The target is the PH domain of cnt-1, an Arf-GAP with ANK repeat and PH domain-containing protein from Caenorhabditis elegans.

Target sequence: DVMMEGYLYKRSSNAFKTWNRRWFQIKDKQLLYSHRSTDLEPATIMEENLRICLVRPAPSNIDRIGCFELVTPTRIHLLQADSESLCQDWMRALQRTIL

Starting binder sequence: MSERERARENARTGREILELLREFQSLMRRRMRGIESEEEEIRREARRVLKNLKKYRNAPKYVTYVAALLEMIEQFLQ

In silico complex, binder last:
């Protein structure tokens, strides 16, 4: 059902590059998010098909612990877990979903 | 080149890149099995995928994606 879930920060794509905390779920080969784990509204689909995505650590110039990237044909999502350990858990779960 | 021809070329290029991605993903799954006798063939096939993917490193719509995938395959081969 849900392969993994938890809070991650996502960096906005706008020029201000703000970090927004969202509740993420890996479900049905998709990456979804909502504002909180208790939201009743439908989750937003960040990526509809994880199978065409690539997962990698964030570049070294990101001065934040626990960051990773989800690379798609159209954009790169920069995400941050609360710790390096959780970051590795997320990358592992995403990679298992992708393969 | 017309808009329609450009769109068809972009779509064909995208399909080829995705086929190469799927070939690489299959190689990743094979390596996860840990069968030592298959390692040499897995590396040979990964080098072939890398070579074929390099043809697309300057494809305008896919530059960032192809660069990321190339790096990932290079890391796989180290």

All structures and changes in binding described here come from computational prediction, and none was measured at the bench.

The first step, M72Q, is predicted to enhance affinity relative to the starting binder. The methionine, in the binder's third helix, rests against L54 on a target strand. Glutamine keeps that contact and adds a hydrogen bond to the backbone of target V55. The gain probably comes from having a side chain long enough to cover the leucine, with an amide at its tip to pair with the strand. M72Q becomes the working design.

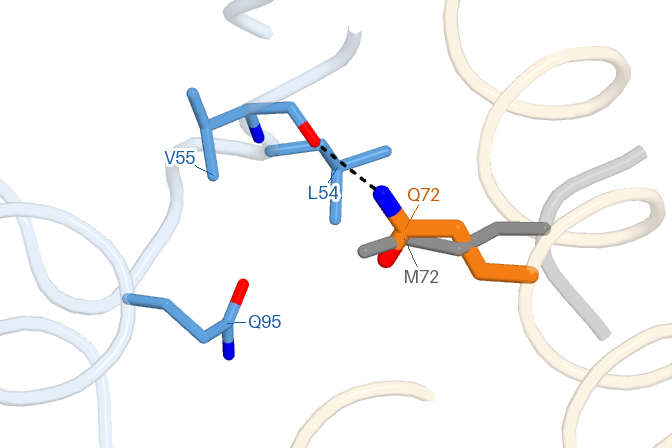
M72Q with target L54, V55 and Q95; in the close-ups the old side chain is gray, the new one orange and the target's residues blue. These views use one predicted model apiece and draw its polar contacts as dashes; a bond that most other predictions lack is treated as absent in the text.

The L18W form performs worse against the target than the working design in the prediction. L18, in the binder's first helix, lies against I52 in a target loop, and tryptophan reaches both I52 and P73. The extra contact does not explain the loss, though the indole may be too bulky to sit comfortably between these loops. Leucine stays.

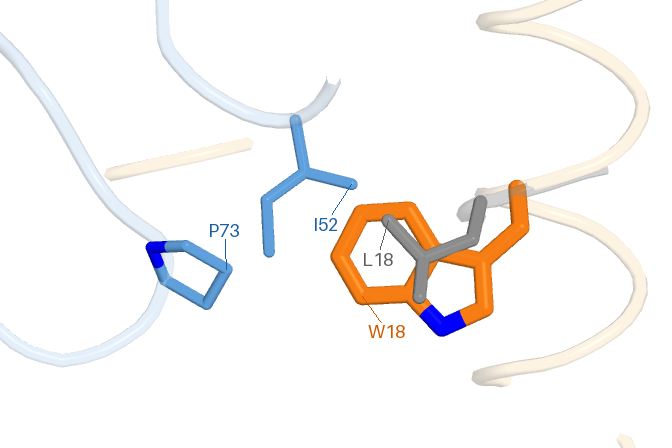
L18W with target I52 and P73.

For Y65T/A68D, both in the third helix, computed affinity falls sharply. Binder Y65 normally hydrogen-bonds to the backbone of target I52 while its ring contacts target L54, T72 and P73, and binder A68 just grazes target L54, R56 and V71. The variant cannot be placed reliably on the target, so there are no new contacts to read. Losing the tyrosine's reach and putting a carboxylate beside hydrophobic residues could each be costly, and this step cannot separate them. Neither is kept.

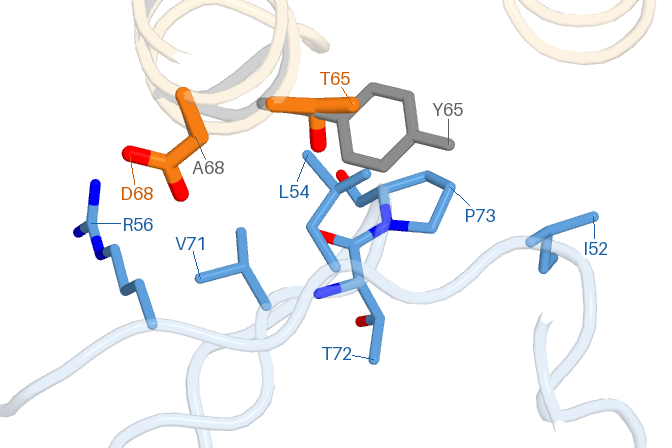
Y65T/A68D, overlaid on the earlier design's pose, with target I52, L54, R56, V71, T72 and P73.

Introducing L18F/M32N into the binder leaves predicted binding about where it was. Like tryptophan, phenylalanine at 18 adds target P73 to the existing I52 contact. Position 32, farther along the first helix, only brushes target L99 as either methionine or asparagine. The smaller aromatic ring seems to be accommodated, at least in this pairing, but the working design is unchanged.

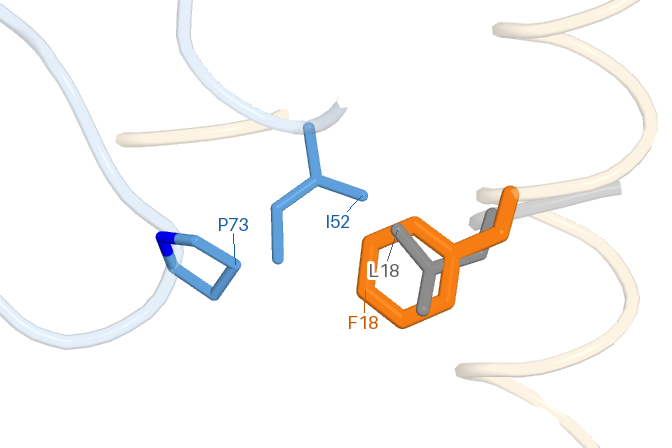
L18F with target I52 and P73.

The R29I/Q72F pair greatly reduces modelled affinity. In the working design, binder R29 in the first helix sits near target R51, an unfavorable pairing of positive charges; isoleucine removes that and makes only slight contact with target L99. Phenylalanine at 72 spreads over target L54, V55 and R56 but cannot make the glutamine's hydrogen bond. That lost bond is a plausible cause, although the two substitutions are not isolated here. Both are dropped.

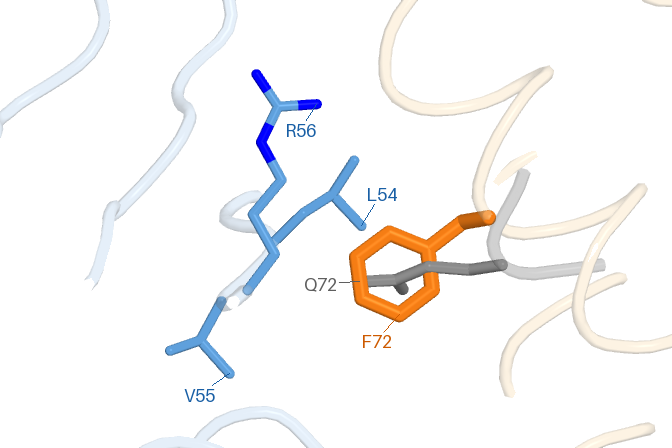
Q72F with target L54, V55 and R56.

With R29L alone, predicted affinity holds. Leucine removes the positive charge near target R51 and settles against target L99, yet neither change brings a net benefit, and the arginine is retained. Since position 29 accepts an aliphatic residue, suspicion for the previous step shifts toward Q72F, with the caveat that isoleucine is branched closer to the backbone and suits a helix less well than leucine.

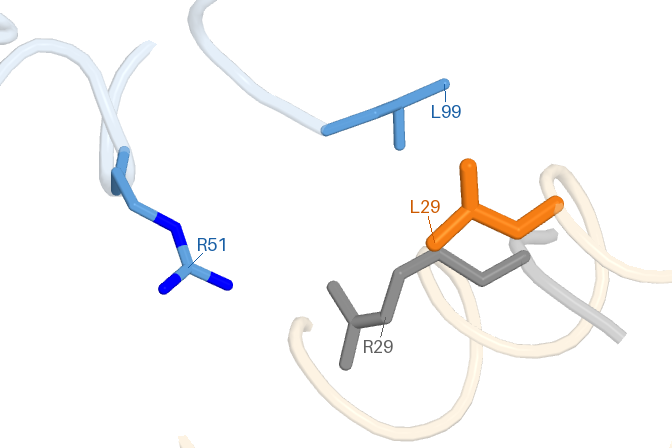
R29L with target R51 and L99.

Q72R, compared with the working design, is predicted to reduce affinity. The arginine gives up both the contact with target L54 and the hydrogen bond to the V55 backbone, and merely skims target Q95. A long side chain with hydrogen-bond donors is apparently not enough; the glutamine's particular reach and neutral amide seem to matter. Q72 remains.

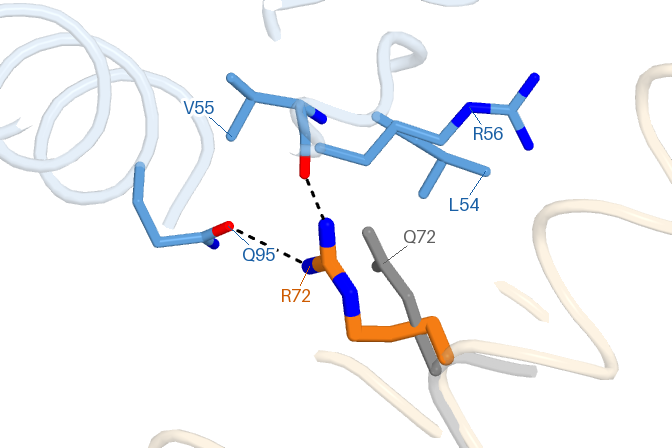
Q72R with target L54, V55, R56 and Q95.

In the model, the K61N form performs on a par with the working design. This residue sits in the binder loop leading into the third helix, and both lysine and asparagine make only glancing contact with target P73. Neither its charge nor its length appears important at this fringe of the interface. The substitution is not carried forward.

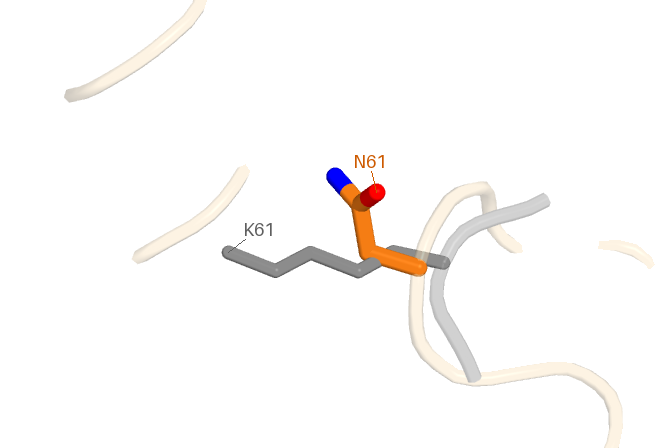
K61N, with no target residue near enough to be drawn.

For Q72V, the prediction is a steep drop in affinity. Valine makes no persistent contact with the target, presumably because it is too short to reach L54, and it has no polar group to offer the V55 backbone. Elsewhere, binder E71 forms a salt bridge with target R56, and binder R29 no longer lies close to target R51. Both shifts look favorable, but they do not make up for replacing the glutamine, which stays.

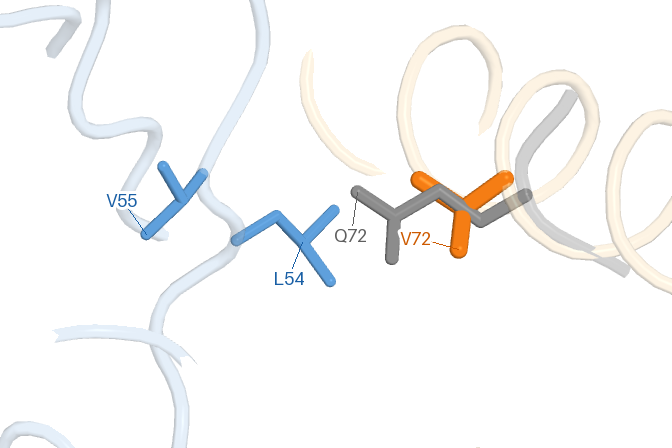
Q72V with target L54 and V55.

Placing A68R in the binder weakens computed binding. Where alanine sits lightly over the target's strands, arginine presses against target R56 and V71 and forms a salt bridge with target E69, but also brings its charge close to that of R56. Binder E71 pairs with R56, and binder R29 moves from target R51 to L99. Meanwhile binder Q72 loses both its L54 contact and its V55 hydrogen bond. I would infer that this displacement and the charge repulsion outweigh the new contacts. Alanine is kept.

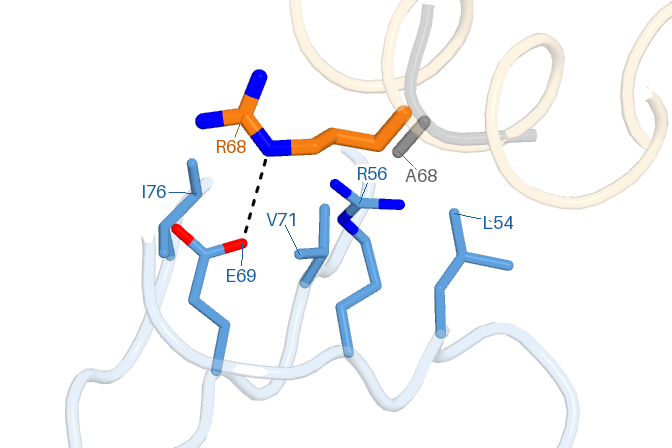
A68R with target L54, R56, E69, V71 and I76.

The L21P/Q72L pair strongly reduces predicted affinity. Binder L21, in the first helix, normally lies against target I52, and proline loses that contact. Binder Q25 also loses its hydrogen bond to the backbone of target R51, R29 moves away from R51, and L18 picks up target P73, all consistent with proline distorting the helix. Leucine at 72 still covers target L54 but cannot hydrogen-bond to V55. Either substitution could account for the loss, and both are set aside.

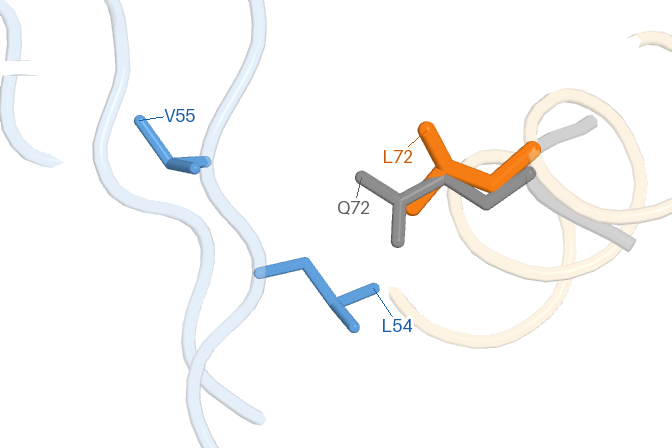
Q72L with target L54 and V55.

With L18F/L69F, modelled affinity is essentially unchanged. Binder F18 again spans target I52 and P73, while at 69, in the third helix, phenylalanine has a looser hold on target L54 than leucine does. Binder A68 closes in on target V71, binder E71 bridges to target R56, and binder R29 leaves the vicinity of target R51. Small gains and losses may cancel, and the working design keeps both leucines.

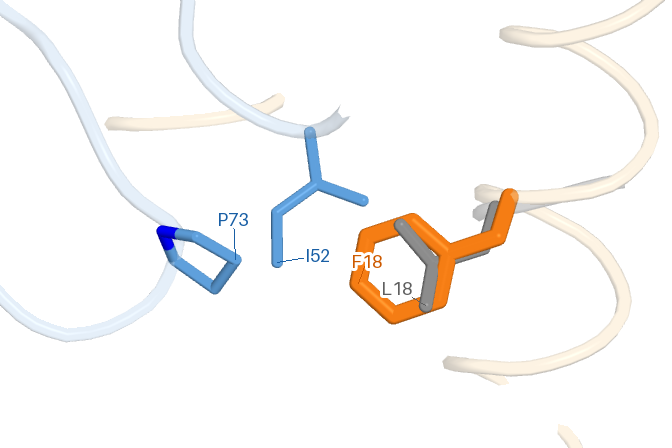
L18F with target I52 and P73.

Q25R/R29F, compared with the working design, is predicted to reduce affinity substantially. Binder Q25 hydrogen-bonds to the backbone of target R51 and leans on target L99. Arginine bonds to the backbones of both R51 and C53 and trades L99 for I98, while phenylalanine at 29 finds no lasting partner. The contacts do not readily explain so large a loss. Leaving L99 less covered or bringing a new positive charge toward R51 may contribute. Neither substitution is adopted.

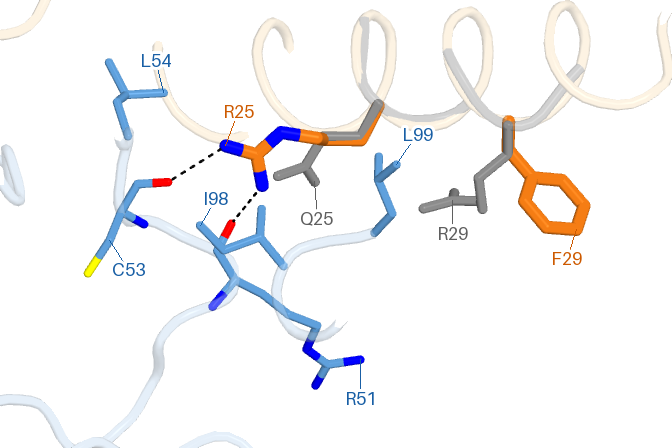
Q25R/R29F with target R51, C53, L54, I98 and L99.

The Y62F/A68V form is expected to bind about as well as the working design. In the binder's loop, phenylalanine at 62 firms up the tyrosine's light contact with target P73. Valine at 68 fills in against target L54, R56 and V71, but binder Q72 loses its contact with L54. A small hydrophobic residue seems acceptable at 68, though it may gain its packing at the glutamine's expense. The working design stands.

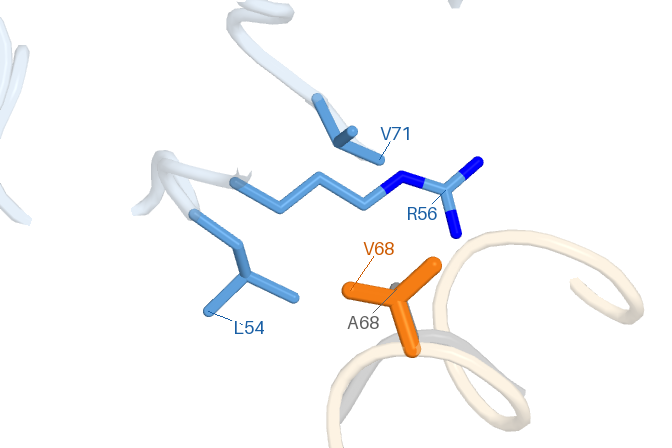
A68V with target L54, R56 and V71.

For G14L/M28Q, both in the first helix, predicted affinity rises. Glycine at 14 has no regular contact with the target, whereas leucine reaches target P73. Glutamine at 28 maintains the methionine's contact with target L99, and binder R29 now lies against L99 too. Leucine offers a nonpolar surface to the proline ring and favors a helix more than glycine does, so it is an attractive explanation, but neither substitution is tested alone. Both join M72Q in the working design.

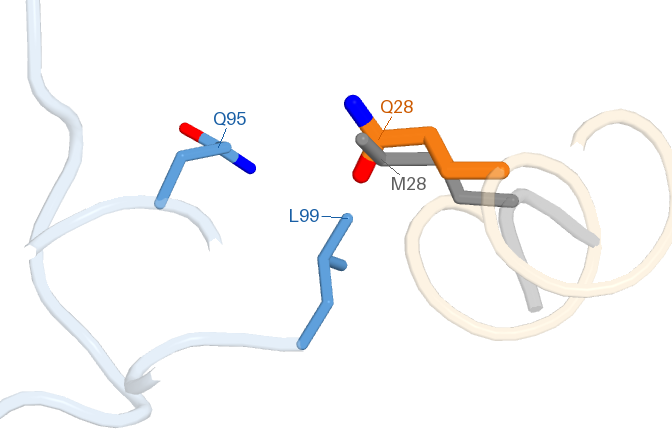
M28Q with target Q95 and L99.

Adding E16A/E40A to the binder leaves computed binding much as it is. These residues, in the first and second helices respectively, make no sustained contact with the target as either glutamate or alanine. Removing two negative charges away from the interface appears to matter little, and the glutamates are retained.

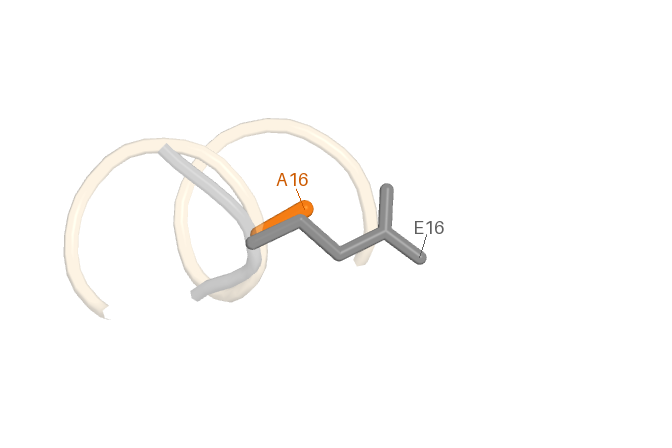
E16A, with no target residue near enough to be drawn.

The L21K/L69S pair severely reduces predicted affinity. In the working design, binder L21 meets target I52 and binder L69 meets target L54; with lysine and serine in their place, the model finds no dependable binding arrangement. Stripping a hydrophobic contact from each of the two binding helices probably undermines the interface, and perhaps the binder's own packing, though the share due to each is unknown. Both leucines stay.

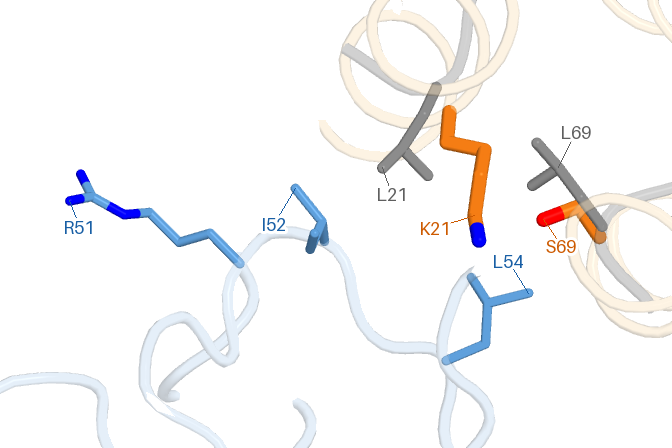
L21K/L69S, overlaid on the earlier design's pose, with target R51, I52 and L54.

The best design overall is therefore G14L/M28Q/M72Q, which is predicted to bind far better than the starting binder and has a confidently modelled interface.

Final binder sequence: MSERERARENARTLREILELLREFQSLQRRRMRGIESEEEEIRREARRVLKNLKKYRNAPKYVTYVAALLEQIEQFLQ

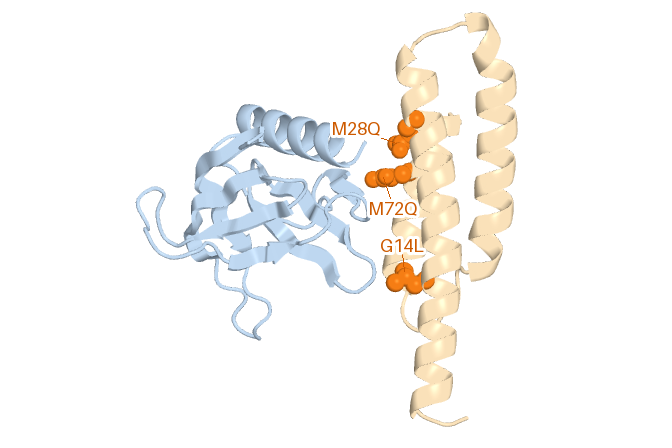
The final complex, with the target in pale blue, the binder in pale orange and the side chains that differ from the start as orange spheres.

For this target, the predictions favor a binder that covers the hydrophobic surface of I52, L54, P73 and L99 while hydrogen-bonding to the nearby backbone. The clearest preference is for glutamine at binder position 72, where it both contacts target L54 and bonds to target V55. Binder Y65 and Q25 similarly combine packing with backbone bonds, to target I52 and R51 respectively, and are worth preserving, although each is replaced only alongside another substitution.

Around these, the predictions favor binder leucines at 18 and 21 for target I52, at 69 for target L54, and at 14, introduced together with Q28, for target P73. Binder Q28 and R29 cover target L99, while binder Y62 and T64 meet target P73 and I76. Position 68 appears to suit a small, uncharged side chain, and there is latitude for phenylalanine at 18, leucine at 29 and asparagine at 61.

The predictions argue against tryptophan at binder position 18, arginine at 68, and arginine or valine at 72. On the less direct evidence of paired substitutions, they also disfavor other hydrophobic residues at 72, proline at 21, and polar replacements for the leucines at 21 and 69. Extra contacts and salt bridges bring no predicted benefit here when they come at the cost of the glutamine's hydrogen bond to target V55.